Editing a nanobody against a DUF7793 domain-containing protein

Target, a DUF7793 domain-containing protein: MKRIVETEWTTMWLENDILFFVWKEGISIDLSGAKKTVARRMLLQQGKPYRILCNINGVRHIEKEAWHFLSGEGAELVEELVLVAATPLERVFSKYISTRLRSAPIKVFPDMETARKYLMQHR

Starting nanobody, numbered sequentially rather than by an antibody scheme: QVQLQESGGGLVQPGGSLRLSCAASGDVSSIIFVGWYRQSPGKQRELVATISSIGYTYHVYSVKGRFTISRENAKNAWYLQMNSLKPEDTGVYYCHAYLRDAEYSWGQGTQVTVSS

Predicted structure:
Amino acid sequence: MKRIVETEWTTMWLENDILFFVWKEGISIDLSGAKKTVARRMLLQQGKPYRILCNINGVRHIEKEAWHFLSGEGAELVEELVLVAATPLERVFSKYISTRLRSAPIKVFPDMETARKYLMQHR
Amino acid sequence: QVQLQESGGGLVQPGGSLRLSCAASGDVSSIIFVGWYRQSPGKQRELVATISSIGYTYHVYSVKGRFTISRENAKNAWYLQMNSLKPEDTGVYYCHAYLRDAEYSWGQGTQVTVSS
């Protein structure tokens, strides 16, 4: 039984030494929500870096300040970012993140299944 | 707010040892974990080791077995014991505290130089 951490914005859990970080569908992410969610992620991580599968599928909007935070301070203890972005708009967004996040390698996949296979193959 | 002050840096020969200290003041109960980072000239600051408020430790591969992070709760102090030092360990070492609500604090840094 995996332990699941729920917030207003995300569902998070650890599985096979991977941190799953799934944004809830239909939400808009402001700076306050981004900070609260990252704070819960840091509690889960307990100072250990993880490879993170981050699913943004279904997120409606991300405010500019939240972006800046998530790609900067909010990326602390990220060993590798595996981003799931399904819609054309989300994939454009993922390209912007890929150019801004310098602290960890990023890979982008269209769905959870392909992202999970990548992480299992590259241990 | 939390304030951090490092000490213990210096010049040491290869194979030598140093112990870095980080003292915290202010809202210390808000600290989730403390980490040591280092920065060599022209490079990005990199993680060295962390210790959580519940006692979990993590050390990066390049220092595992040589460096040990620890905490003294009574003094609100954290330490990095650095043994078997190598020239590539040279850099400015920073203490970093991650706080609740995604706040953080950095110390001013202490220079460690490993050279013959």

All structures and binding effects described here were computed, not measured.

1. For the Y104R variant, the interface was predicted to bind better. In CDR3, Y104 had hydrogen-bonded to target E73. The arginine still lay against E73 and added a salt bridge to target E76, suggesting that a long, positive side chain suited this acidic patch. This variant became the incumbent.

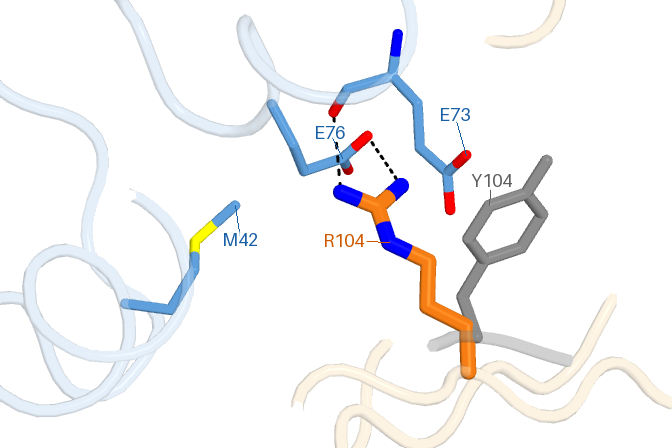
Y104R near target M42, E73 and E76, with the old side chain gray, the new one orange and target residues blue. Throughout, dashed lines are the polar contacts of just the one model drawn; only those that persist from model to model count as bonds in the text.

2. Y98F was evaluated next, and gave a looser predicted binder than the incumbent. Without its hydroxyl, this CDR3 ring stayed against target M42 and also met target A39, while binder E103 gained a salt bridge to target K35. These added contacts did not explain the loss, and the edit was dropped.

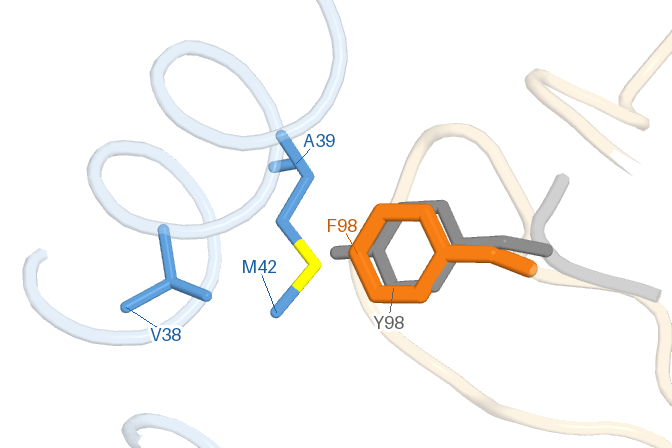
Y98F near target V38, A39 and M42.

3. Compared with the incumbent, the binder carrying A102S/R104Y showed a large loss of predicted affinity. In CDR3, A102 had only grazed target K35 and A39, whereas serine hydrogen-bonded to their backbones. The tyrosine, however, gave up the salt bridge to target E76, a plausible cost, though the serine may also have contributed.

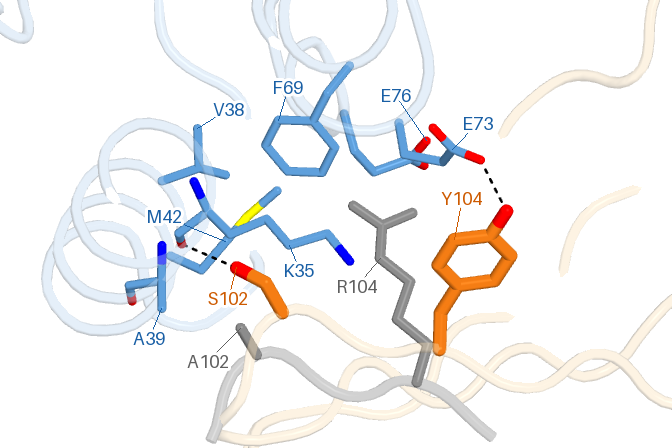
A102S/R104Y near target K35, A39, E73 and E76.

4. The model said A102R/R104Y greatly weakened the interface. No reliable binding arrangement emerged, so new contacts could not be read. Beyond the removal of R104, a bulky positive residue at 102 may have been a poor neighbour for target K35.

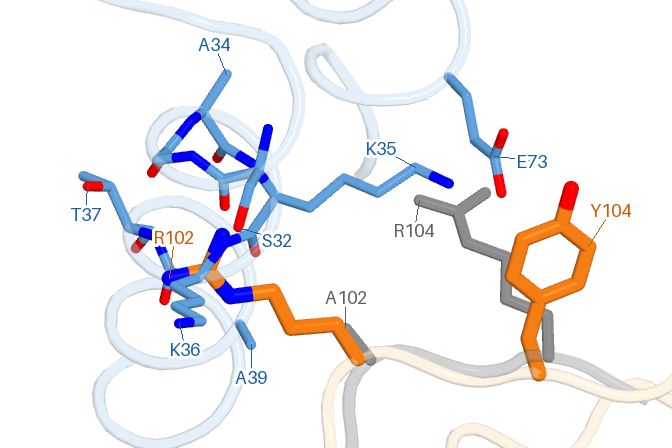
A102R/R104Y laid onto the incumbent's pose, near target K35, K36, A39 and E73.

5. Against the incumbent, Y56E/Y98F likely lost on predicted binding. Y56 in CDR2 had brushed target Q46, but glutamate found no lasting partner. F98 reached target L43 as well as M42, yet the binder shifted, parting its S52 from target Q46 and its F33 from target L77. Since Y98F had also lost alone, the glutamate's share was unclear.

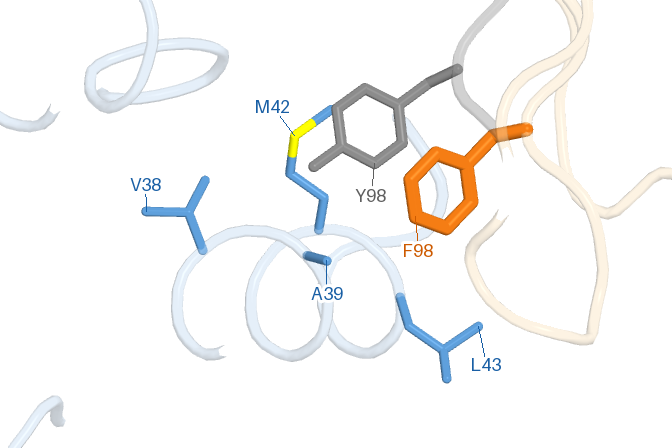
Y98F near target V38, A39, M42 and L43.

6. For the T50P variant, the interface was predicted to bind far worse. T50 in CDR2 had hydrogen-bonded to the backbone of target G47, and the variant could not be placed with confidence. Proline lacks a hydroxyl and constrains the main chain, so it may have both removed that bond and distorted its surroundings.

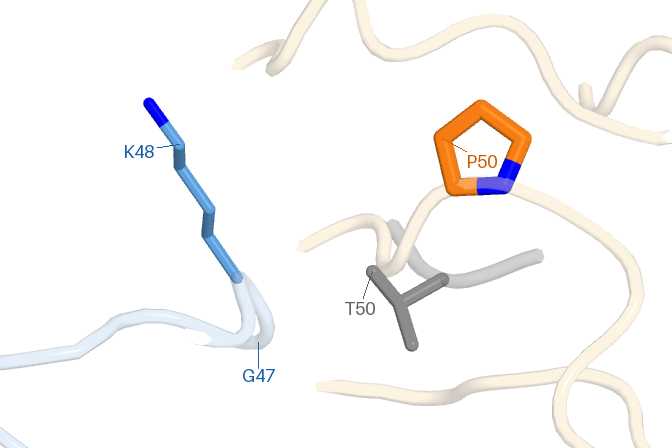
T50P laid onto the incumbent's pose, near target G47 and K48.

7. Evaluating I54G/R104Y gave a looser predicted binder than the incumbent. Glycine removed the CDR2 side chain that had rested on target Q46, and tyrosine again traded the salt bridge with target E76 for a hydrogen bond to E73. Either change could have mattered, and a new salt bridge from binder E103 to target K35 apparently did not compensate.

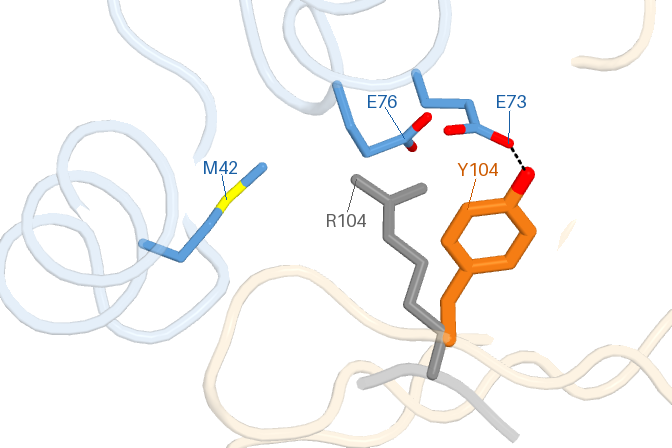
R104Y near target M42, E73 and E76.

8. Compared with the incumbent, the binder carrying I32L/R100Y showed essentially no change in predicted affinity. In CDR1, leucine covered target M42 and L43 as isoleucine had. In CDR3, R100 had skimmed target A39 and L43, and tyrosine settled against L43. This extra packing brought no evident net benefit, and the incumbent stayed.

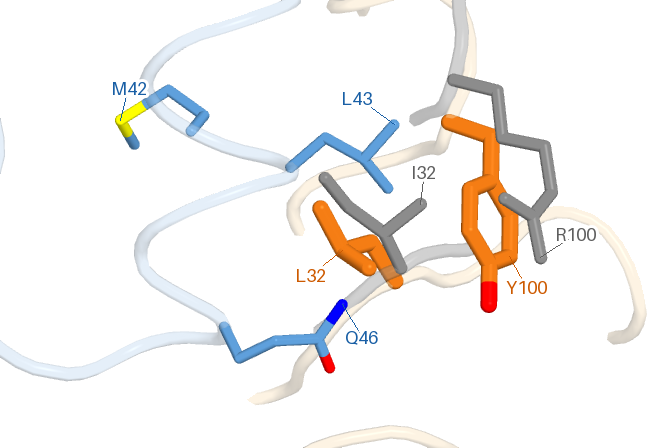
I32L/R100Y near target M42, L43 and Q46.

9. The model said Y58K/Y98F greatly weakened the interface. Y58 in CDR2 had lain against target K48 and P49, and Y98 against target M42, but the variant gave no trustworthy pose. Lysine removed a broad ring and would have put a positive charge near K48, which may explain a larger loss than with Y98F alone.

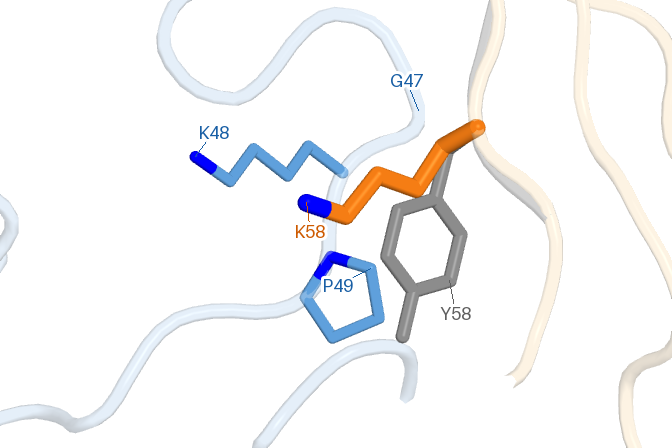
Y58K laid onto the incumbent's pose, near target G47, K48 and P49.

10. Against the incumbent, Y58W/Y98F likely won on predicted binding. W58 kept the contacts with target K48 and P49, F98 stayed on target M42, and binder E103 formed a salt bridge to target K35. Y98F alone had lost despite that same bridge, which pointed to the tryptophan, by itself or together with F98. Its wider ring may have better covered the proline and the lysine's hydrocarbon stem. Both edits were carried forward.

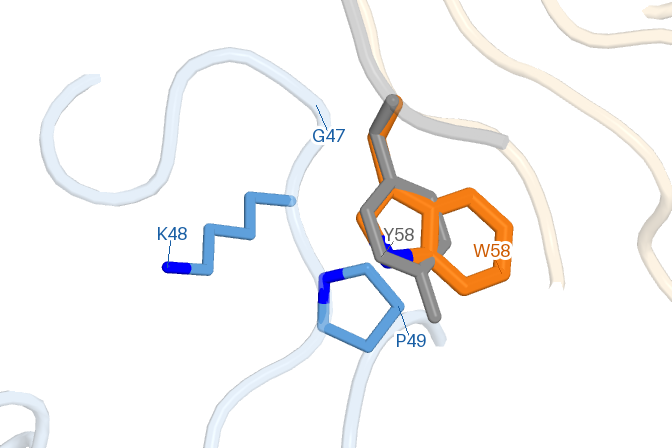
Y58W near target G47, K48 and P49.

11. For the L99G/R100S variant, the interface was predicted to bind better. Neither CDR3 position made much contact before or after: 99 had no stable partner, and S100 only grazed target A39. Elsewhere, binder H96 gained a hydrogen bond to target E76, while binder E103 lost its bridge to target K35. The smaller residues perhaps let the loop settle differently, though their roles could not be separated. Both joined the incumbent.

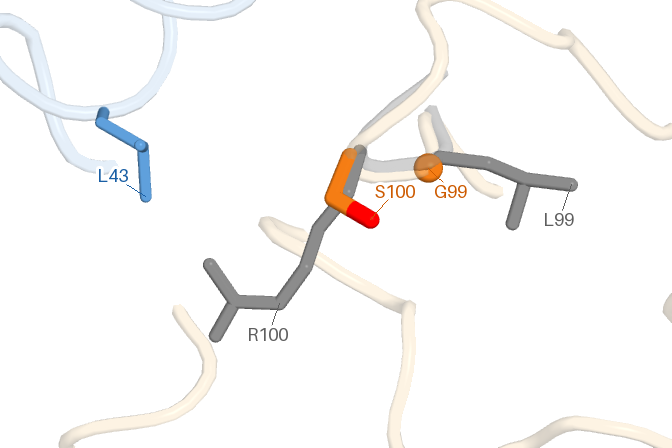
L99G/R100S near target L43.

12. D101M was evaluated next, and gave a far looser predicted binder than the incumbent. The CDR3 aspartate had lightly touched target K35, whereas methionine held no contact. Binder Y37 and R45 gained contacts with target E76, but binder I32 left target M42, and binder I54 and Y56 left target Q46. The aspartate may therefore have helped indirectly, through loop shape or charge.

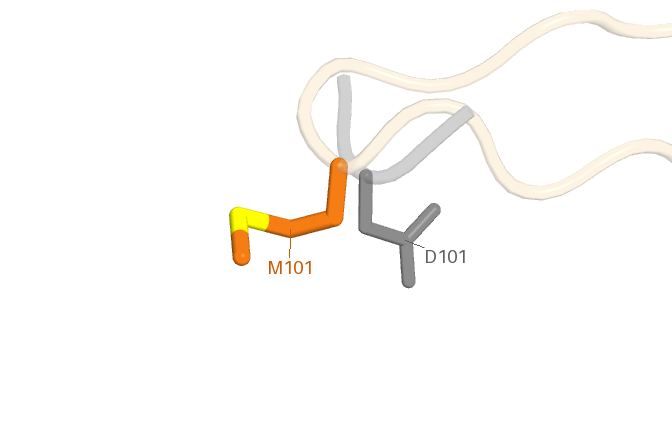
D101M with the earlier binder laid onto the new pose and no target residue near enough to draw.

13. Compared with the incumbent, the binder carrying I32L/Y56H showed a large loss of predicted affinity. L32 kept target L43 but lost M42, and the smaller H56 barely reached target Q46, where tyrosine had rested. Thinner packing may have outweighed a new salt bridge from binder R104 to target E73. I32L had been tolerated in variant 8, but among different residues, so the loss could not be assigned to one edit.

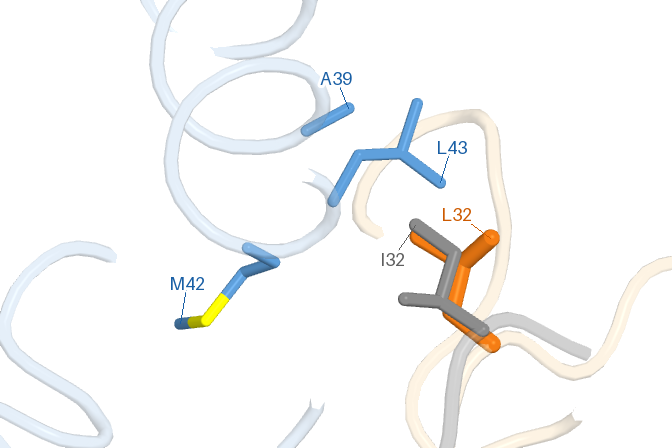
I32L near target A39, M42 and L43.

14. The model said W58Y/E103K greatly weakened the interface. The smaller ring at 58 kept target P49 but lost K48, while CDR3 position 103 had no stable contact with either charge. The binder shifted, taking its I32 off target M42 and L43 and breaking the hydrogen bond from its S52 to target Q46. Reduced ring coverage and repulsion between K103 and target K35 were both possible causes.

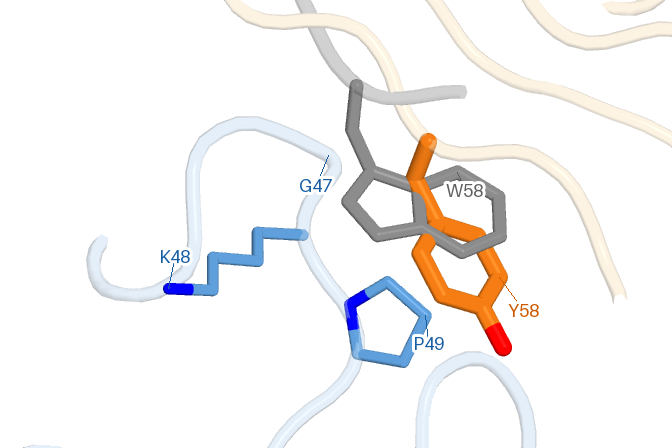
W58Y near target G47, K48 and P49.

15. Against the incumbent, S52N/Y56W likely lost on predicted binding, and by a wide margin. Asparagine failed to keep serine's hydrogen bond to target Q46, and the ring at 56 moved from Q46 to target K48. In the shifted pose, binder I54 also left Q46, and binder I32 left target M42 and L43. This stretch of CDR2 may have lacked room for the two larger side chains.

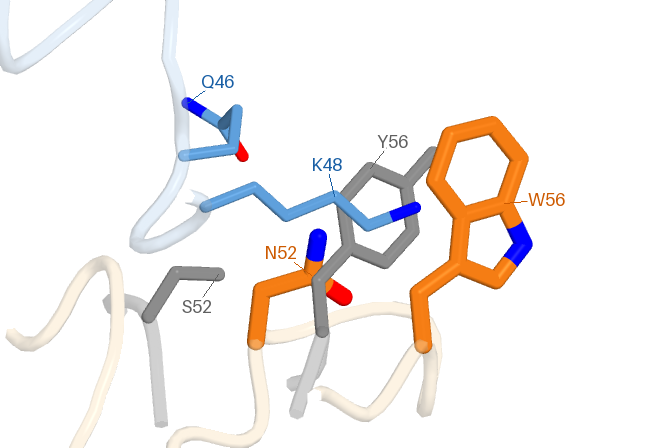
S52N/Y56W near target Q46 and K48.

16. For the T50A variant, the interface was predicted to bind far worse. No dependable pose was found. Alanine lacks proline's backbone constraint, so the two results together suggested that the threonine side chain itself mattered, probably through its fit and hydrogen bond at target G47.

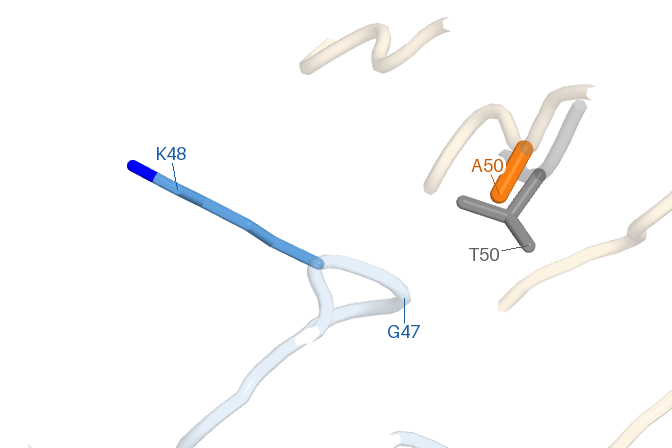
T50A laid onto the incumbent's pose, near target G47 and K48.

The best design was variant 11, carrying Y58W/Y98F/L99G/R100S/Y104R. It was predicted to bind far better than the start, with a confidently modelled interface.

Final sequence: QVQLQESGGGLVQPGGSLRLSCAASGDVSSIIFVGWYRQSPGKQRELVATISSIGYTWHVYSVKGRFTISRENAKNAWYLQMNSLKPEDTGVYYCHAFGSDAERSWGQGTQVTVSS

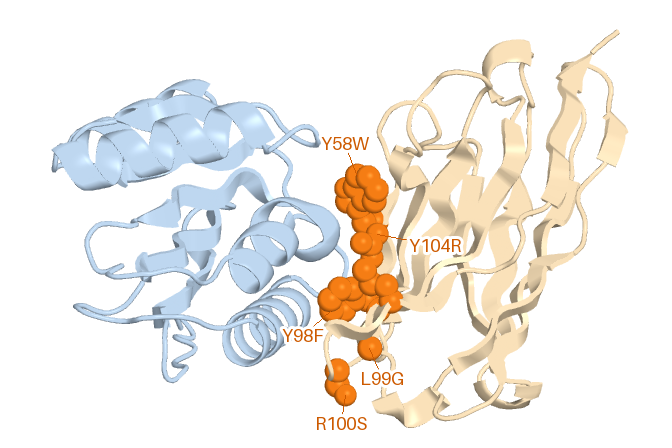
The final complex, with the target pale blue, the binder pale orange and side chains that differ from the start as orange spheres.

Along the target's Q46 to P49 loop, the predictions favored a closely fitted CDR2: threonine at 50 for the G47 backbone, a small hydrogen-bonding serine at 52 with I54 and Y56 around Q46, and tryptophan at 58 over K48 and P49. Hydrophobic binder residues I32, F33 and F98 covered the patch around target M42, although Y98F was no improvement alone. At the target's acidic E73 and E76, the predictions favored arginine at 104, with binder Y37 and H96 hydrogen-bonding to E76. They also favored small residues at 99 and 100, tested as a pair, and keeping D101.

The predictions argued against replacing T50 and against combinations that returned 104 to tyrosine, stripped contacts from target Q46, or brought positive charges near target K35 or K48. Added hydrogen bonds or salt bridges did not by themselves ensure better predicted binding.